The starting design is an antibody Fv that settles into no reliable modelled position on its target, a putative transcriptional regulator from Bacillus. All structures and binding effects described here are computed, and none has been measured.

Target: MKKSEQILEAIDELTKEKGFPPSVREIGERVGLKSSSTTKGHLDRLRKKGLVDWEEGKPRTLHILYKEKATI

Starting design: VH: QVQLQESGPGLVAPSQSLSITCTVSGFDLTKADMNWVRQPPGKGLEWLGMILNSGKIRYNSALKSRLSISKDNSKSQVFLKMNSLHTDDTARYYCAREINTQMDYWGQGTTVTVSS VL: DIVLTQSPASLSASVGETVTITCRASGNNPYYIAWYQQKQGKSPQLLVYYTTRLDDGVPSRFSGSGSGTQYSLKINSLQPDDFGSYYCQHRINNLITFGGGTKLEIK

This is the structural model for those sequences.
């Protein structure tokens, strides 16, 4: 499974467990990435593909944009 | 197209059990959480429980002693069983798909009437 | 363990009016709320997710807002199709909580 797919699954799982969006660090820990900058790089790519979004300047606003045709 | 359809017994006597099947299509059941929600006539929505994509199950604490949720991924079906029925279990029963904390698709619901 | 309290429980309004429905959480912040619309005799339909985001096909006269323990759904310029019941919802620790509902009736 590609790391980007693992990250989408982690966002989904962590959000459901916590009741709110996970941090970049929490995502990285779940998927085995050692640095937040690497995790953020994957998140930026996913956002460019329209699969996730967040509010700039507001912490922990990350969420999946569900679309039937946009599944990995 | 995502579709969900509940199928249940209609009329059931008190103290008996109900079983409802939610048949889904248009998505991979292994990737979604599935919820059961009921609505008594003229009342609000009451969450009954969920089966997570992982197979883990959670129940409404007030009802958990009477509830059983399961699924069969190969048949694209989710099951609800409720034992020891009372007349106030009369309601419309829905299954709903949950993605990322919101229920984006609901079945049309099936009405179960508990009456002697 | 969050209880969601909606107000008002019922509301009468005319076509063209603007209405606001509130959802108050007891205890800690839910961070995000979903809103559902249920027309009479129909299943609930998702309107708003993540507090402010409209589901596909939802008219822009609907808007969600809020933070902390107070959340709102605003409907500008009510249309005949908007009458029905509205529910807020949150998920925490894999438990789902619905608000008690708000019935929006034509005046």

H: and L: mark the binder's heavy and light chains, and unprefixed residues belong to the target. Numbering runs sequentially along each chain. Each trial alters the parent, meaning the best design so far.

## Trial 1

What does H:Ile99→Leu/H:Asp104→Ala/L:Tyr31→Phe do?

Prediction: Modelled binding is weaker. The replacements reshape a hydrophobic side chain and remove a charge in CDR-H3, and take a hydroxyl from CDR-L1. Neither design has a dependable pose, so contacts cannot explain the loss.

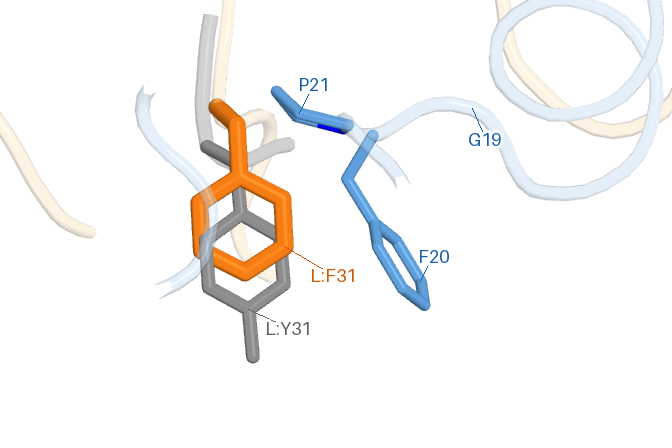
L:Tyr31→Phe, with the old side chain in gray, the new one in orange, and the target's Gly19, Phe20 and Pro21 in blue. The close-ups each come from a single predicted structure, whose polar contacts are dashed; a bond that most other predictions lack is treated as absent in the text.

## Trial 2

How does L:Arg91→Lys in CDR-L3 fare?

Prediction: It brings a predicted loss. The positive charge stays, carried by an amine in place of a guanidinium group, and the binder's placement remains too uncertain to suggest a cause.

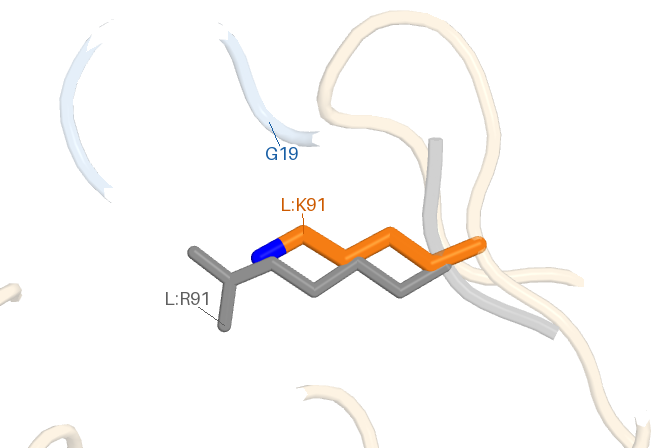
L:Arg91→Lys with Gly19, the old binder overlaid on the new pose.

## Trial 3

What follows from H:Asp33→Asn in CDR-H1?

Prediction: The replacement is predicted to be deleterious. It removes a negative charge while keeping nearly the same shape, but there are no trustworthy contacts to compare.

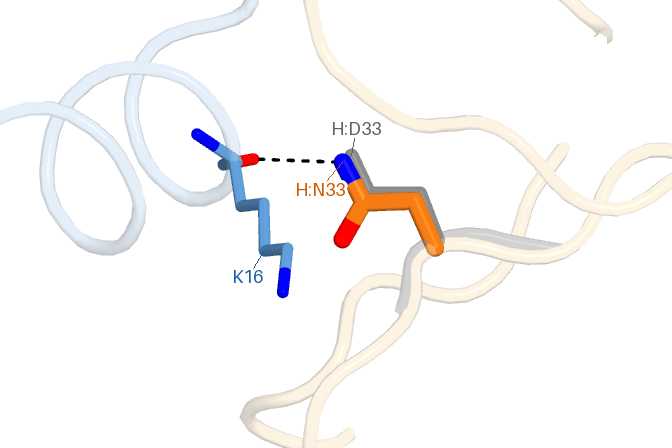
H:Asp33→Asn with Lys16, the old binder overlaid on the new pose.

## Trial 4

What is the effect of H:Gly26→Met/H:Asp33→Ile/H:Asp104→Lys?

Prediction: Predicted binding is weaker. CDR-H1 gains two hydrophobic side chains, and a charge in CDR-H3 is reversed. The pose is still unresolved, and no single replacement can be blamed.

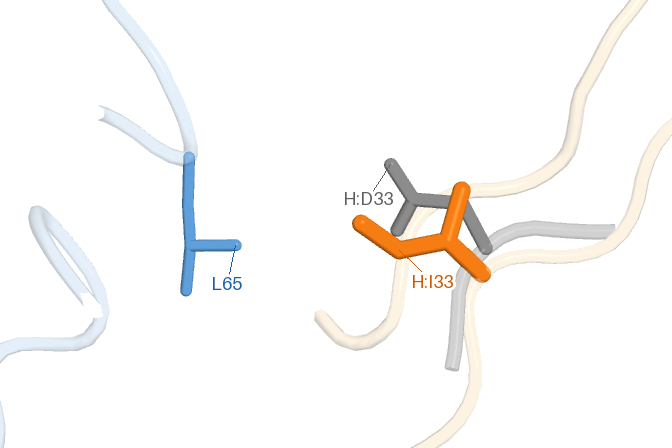
H:Asp33→Ile with Leu65, the old binder overlaid on the new pose.

## Trial 5

How does H:Asp33→Tyr/L:Ile92→Leu/L:Asn94→Arg compare with the parent?

Prediction: The set gives a predicted loss. An aromatic ring replaces the CDR-H1 acid, while CDR-L3 gains a positive charge and a differently branched side chain. All three variants lacking H:Asp33 fall behind, which hints that the acid is useful, though only trial 3 tests it alone.

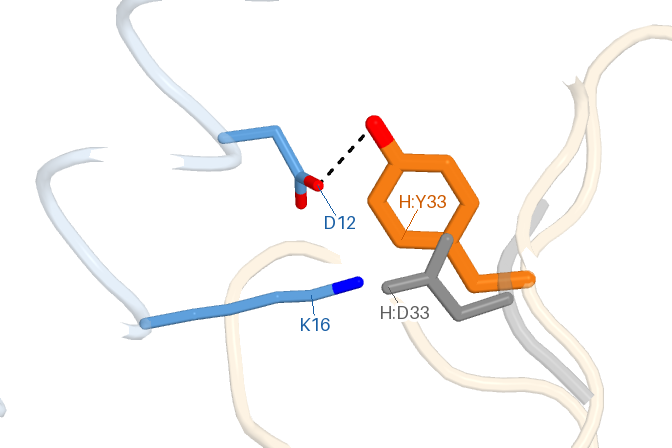
H:Asp33→Tyr with Asp12 and Lys16, the old binder overlaid on the new pose.

## Trial 6

What does L:Asn94→Gln in CDR-L3 do?

Prediction: Binding is predicted to weaken. The amide sits one carbon further out, but without a settled pose the reason is unclear. The starting design remains the parent.

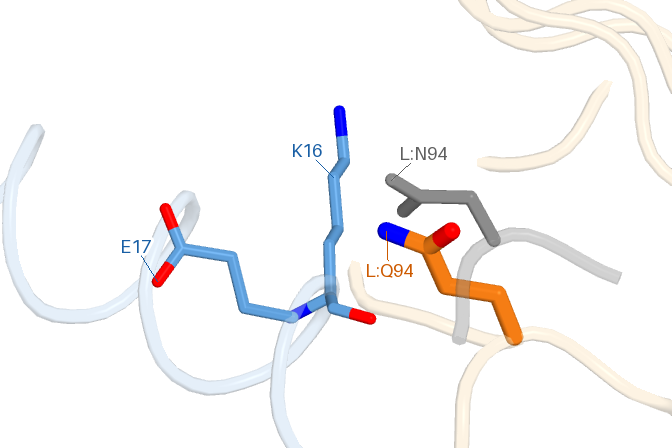
L:Asn94→Gln with Lys16 and Glu17.

## Trial 7

What follows from H:Asn53→Lys/H:Gln102→Phe/L:Arg91→Met?

Prediction: Predicted binding is stronger, and this design becomes the parent. The binder now takes a well-defined position. In CDR-H2, H:Lys53 forms a salt bridge with Asp12 on a target helix, although it also lies near the like charge of Lys16. In CDR-H3, H:Phe102 rests against Tyr66 in a target loop, while L:Met91 lies against Lys16.

An aromatic partner for Tyr66 and the removal of a positive charge near Lys16 both make chemical sense, as does the new salt bridge. The replacements arrive together, so their shares of the gain are unknown.

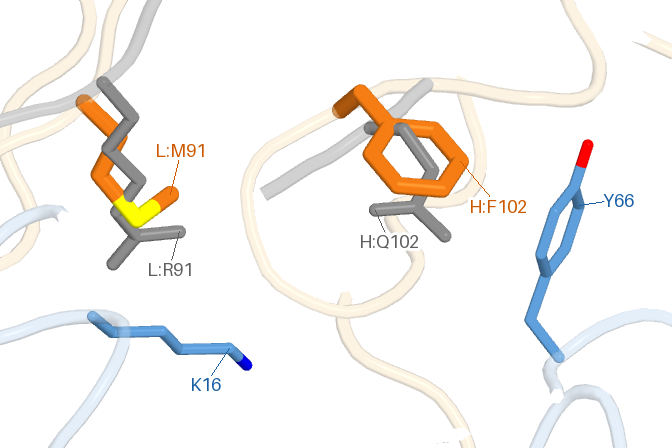
L:Arg91→Met and H:Gln102→Phe with Lys16 and Tyr66.

## Trial 8

How does L:Met91→Trp fare?

Prediction: It is predicted to be deleterious. The flexible methionine fits against Lys16, whereas with tryptophan the binder loses its defined position. A large, rigid ring may be hard to accommodate here.

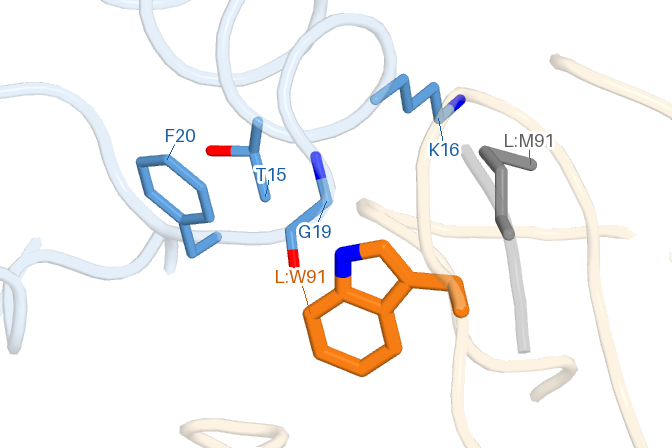
L:Met91→Trp with Thr15, Lys16, Gly19 and Phe20.

## Trial 9

What is the effect of L:Tyr49→Ala in the framework?

Prediction: The change is predicted to be roughly neutral, and the parent keeps its tyrosine. That ring touches Tyr66, while alanine makes no consistent target contact. Elsewhere, L:Tyr31 gains contact with Arg60 and L:Tyr50 forms a hydrogen bond to the Ile64 backbone, which may compensate.

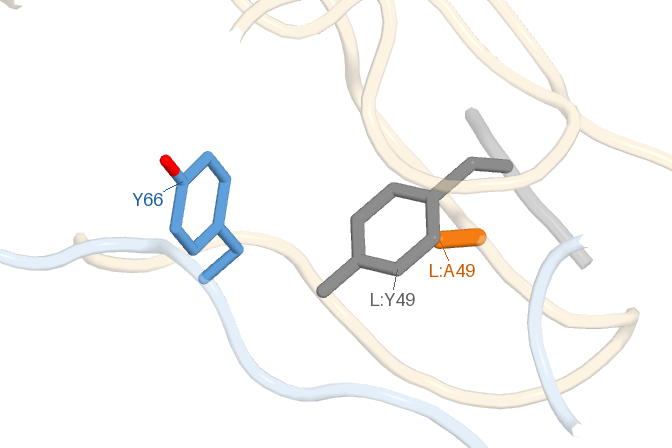
L:Tyr49→Ala with Tyr66.

## Trial 10

What does L:Met91→Glu do?

Prediction: It gives a predicted gain and is carried forward. Glutamate keeps the packing against Lys16 and adds a salt bridge to it, so complementary charge is a plausible reason. The surroundings shift too: H:Asn100 gains a hydrogen bond to the Asp12 backbone, L:Asn94 comes to rest against Lys16, and H:Lys53 is no longer close to that lysine's charge.

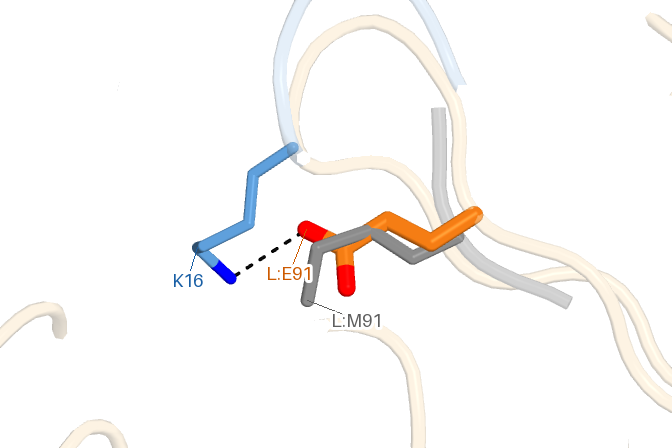
L:Met91→Glu with Lys16.

## Trial 11

How does H:Thr101→Ile in CDR-H3 compare with the parent?

Prediction: Predicted binding is weaker. Both side chains touch Thr15 and Lys16. L:Tyr32 gives up its contact with Thr15 and bonds to the Arg60 backbone, while H:Leu52 and the H:Asn100 backbone gain contacts with Lys16. These exchanges do not clearly explain the loss, though a small polar residue may suit this charged neighbourhood better.

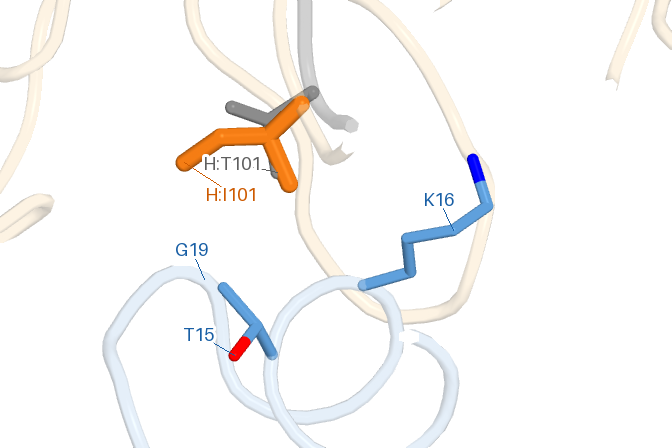
H:Thr101→Ile with Thr15, Lys16 and Gly19.

## Trial 12

What follows from L:Tyr50→Arg in CDR-L2?

Prediction: The result is a predicted loss. Arginine lies against His63 as tyrosine does and even adds a hydrogen bond to it, but H:Asn100 loses its bond to the Asp12 backbone. A neutral aromatic ring may be the better partner for His63, since an extra hydrogen bond need not repay the cost of drawing a charge out of water.

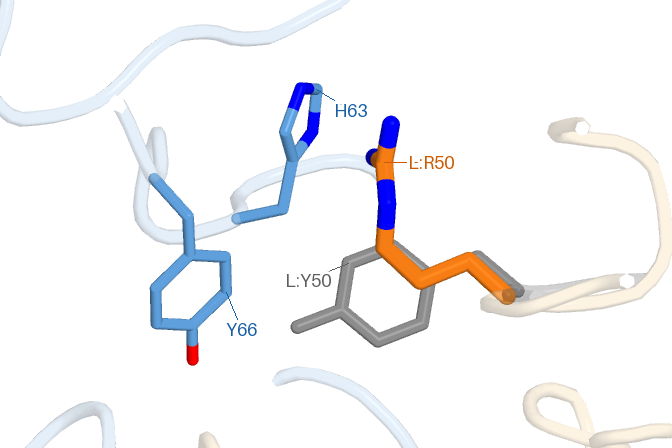
L:Tyr50→Arg with His63 and Tyr66.

## Trial 13

What is the effect of H:Glu98→Tyr in CDR-H3?

Prediction: Predicted binding is much weaker. The parent's glutamate forms a salt bridge with Lys16. The bulky, uncharged tyrosine cannot supply one, and the binder is no longer reliably placed, suggesting that this charge pair helps anchor it.

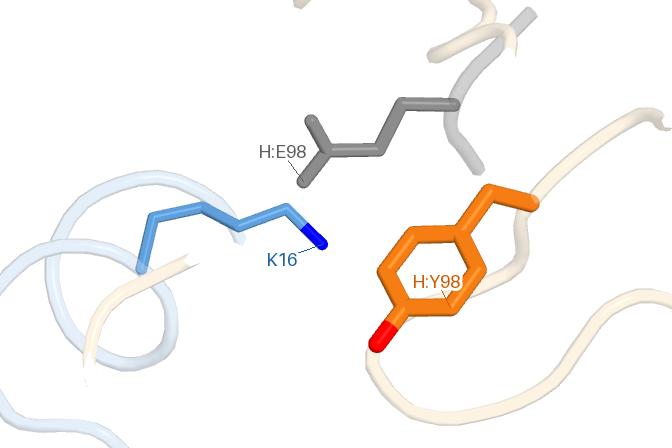
H:Glu98→Tyr with Lys16.

## Trial 14

How does L:Asn93→Leu in CDR-L3 fare?

Prediction: It is predicted to be strongly deleterious. L:Asn93 bonds through its backbone to the backbones of Lys16 and Glu17, and with leucine the pose becomes uncertain. Leucine has the same backbone groups, so the effect is probably indirect. Asparagine may favor a loop shape that lines those groups up.

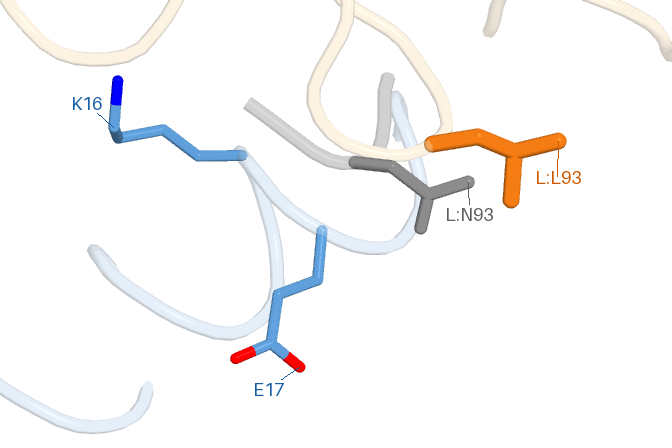
L:Asn93→Leu with Lys16 and Glu17, the variant overlaid on the parent's pose.

## Trial 15

What does H:Glu98→Asp do?

Prediction: It causes a large predicted loss. Aspartate keeps the salt bridge with Lys16 and adds a hydrogen bond from its own backbone. However, Lys16 loses its salt bridge with L:Glu91 and its packing with L:Asn94, and again lies near H:Lys53. The shorter acid may force a less favorable arrangement around the lysine, although these contacts do not fully account for the size of the effect.

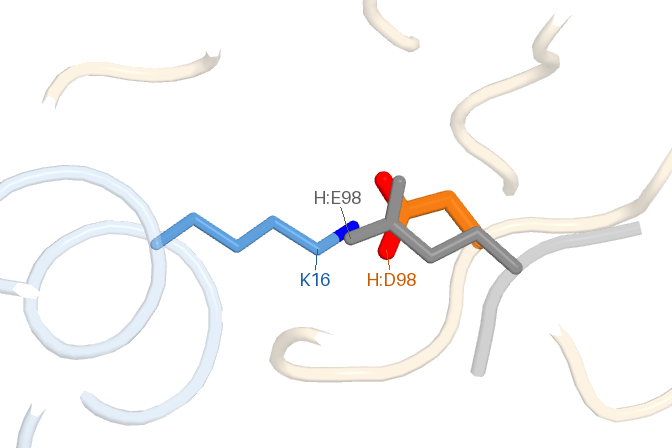
H:Glu98→Asp with Lys16.

## Trial 16

What follows from L:Glu91→Ser/L:Ile92→Thr/L:Asn94→Asp?

Prediction: Binding is predicted to be far weaker. In the parent, L:Glu91 pairs with Lys16, L:Ile92 leans on Lys18, and L:Asn94 meets Lys16 through packing and a backbone hydrogen bond. The variant has no dependable pose. The set probably disturbs the fit of CDR-L3 against the helix end, but its parts cannot be judged separately.

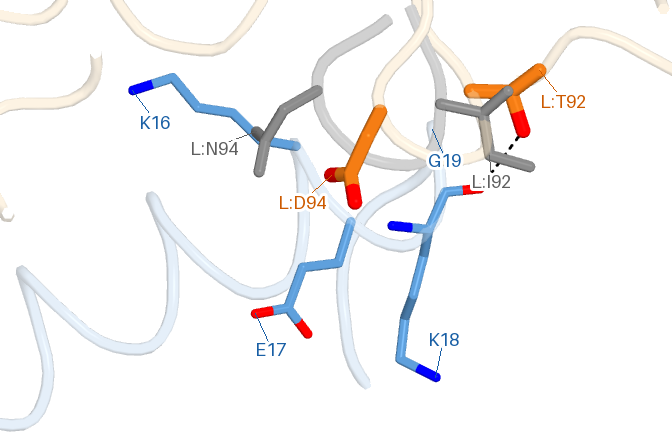
L:Ile92→Thr and L:Asn94→Asp with Lys16, Glu17, Lys18 and Gly19.

## Trial 17

How does H:Asp104→Trp in CDR-H3 compare with the parent?

Prediction: Modelled binding is weaker. Aspartate only grazes Lys69, and tryptophan finds no lasting partner on the target. H:Asn100 also rearranges its hydrogen bonding with Asp12 and trades contact with Thr15 for Ile64, while H:Glu98 gains packing against Lys16. The large ring may perturb the loop without adding any interface itself.

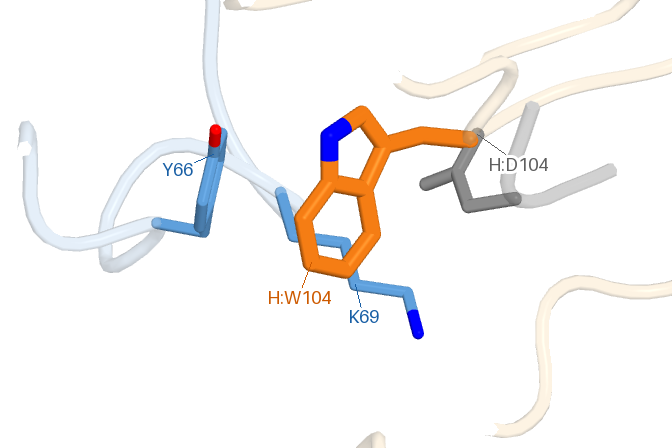
H:Asp104→Trp with Tyr66 and Lys69.

## Trial 18

What is the effect of H:Ile99→Phe in CDR-H3?

Prediction: It gives a large predicted gain and is kept. Isoleucine touches only Tyr66, whereas phenylalanine spreads across Ile64, Leu65 and Tyr66. H:Asp104 now packs against Tyr66 and hydrogen-bonds to it, and L:Tyr50 bonds to the Ile64 backbone. Fuller coverage of this largely hydrophobic stretch appears to outweigh two losses at Lys16: the salt bridge from L:Glu91 and the packing from L:Asn94.

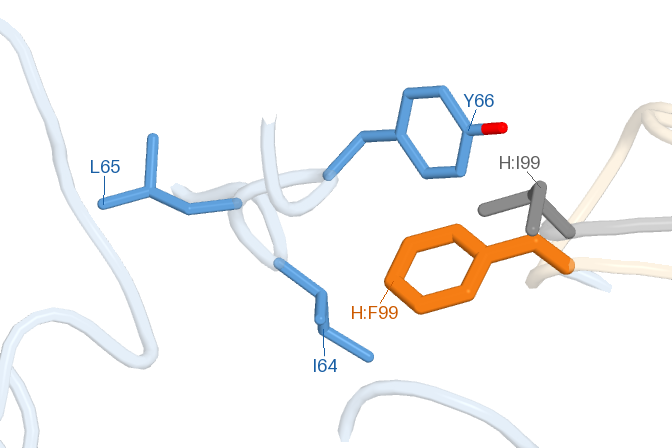
H:Ile99→Phe with Ile64, Leu65 and Tyr66.

## The resulting design

The best design overall carries H:Asn53→Lys/H:Ile99→Phe/H:Gln102→Phe/L:Arg91→Glu. Its predicted binding is far stronger than that of the starting design, and its interface is modelled with confidence.

Final design: VH: QVQLQESGPGLVAPSQSLSITCTVSGFDLTKADMNWVRQPPGKGLEWLGMILKSGKIRYNSALKSRLSISKDNSKSQVFLKMNSLHTDDTARYYCAREFNTFMDYWGQGTTVTVSS VL: DIVLTQSPASLSASVGETVTITCRASGNNPYYIAWYQQKQGKSPQLLVYYTTRLDDGVPSRFSGSGSGTQYSLKINSLQPDDFGSYYCQHEINNLITFGGGTKLEIK

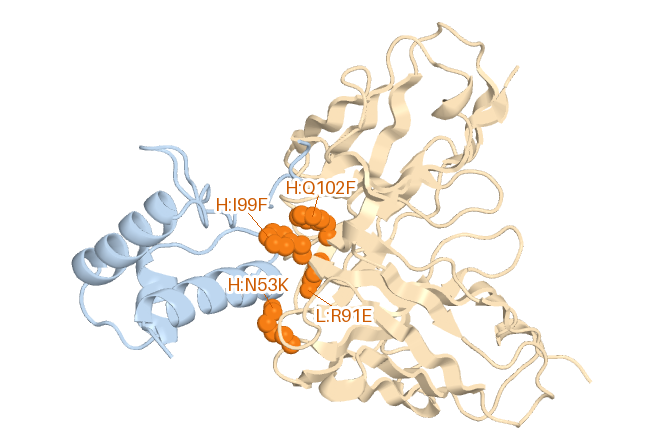
The whole final complex, with the target in pale blue, the binder in pale orange and the side chains that differ from the start as orange spheres.

## What does this target want from a binder?

The predictions favor a binder that covers two chemically different patches. On the helix bearing Asp12 and Lys16, they favor complementary charges with the proper reach. H:Glu98 is the clearest case, since even aspartate substitutes poorly. H:Asp33 also pairs with Lys16, while H:Lys53 and H:Asn100 engage Asp12. At L:91, glutamate does better than methionine, although the final model retains its packing without the salt bridge. L:Asn93 and L:Asn94 hold the helix end through backbone hydrogen bonds.

Along His63 to Tyr66, the predictions favor aromatic side chains. H:Phe99 has the strongest support, with L:Tyr50 against His63 and H:Phe102, never tested alone, against Tyr66. L:Tyr49 touches this patch but appears dispensable. L:Tyr31 and L:Tyr32 extend the aromatic surface around Pro21.

The predictions argue against tryptophan at L:91 or H:104, arginine at L:50, and hydrophobic substitutes for H:Thr101 or L:Asn93. They also discourage removing or shortening the acids that face Lys16.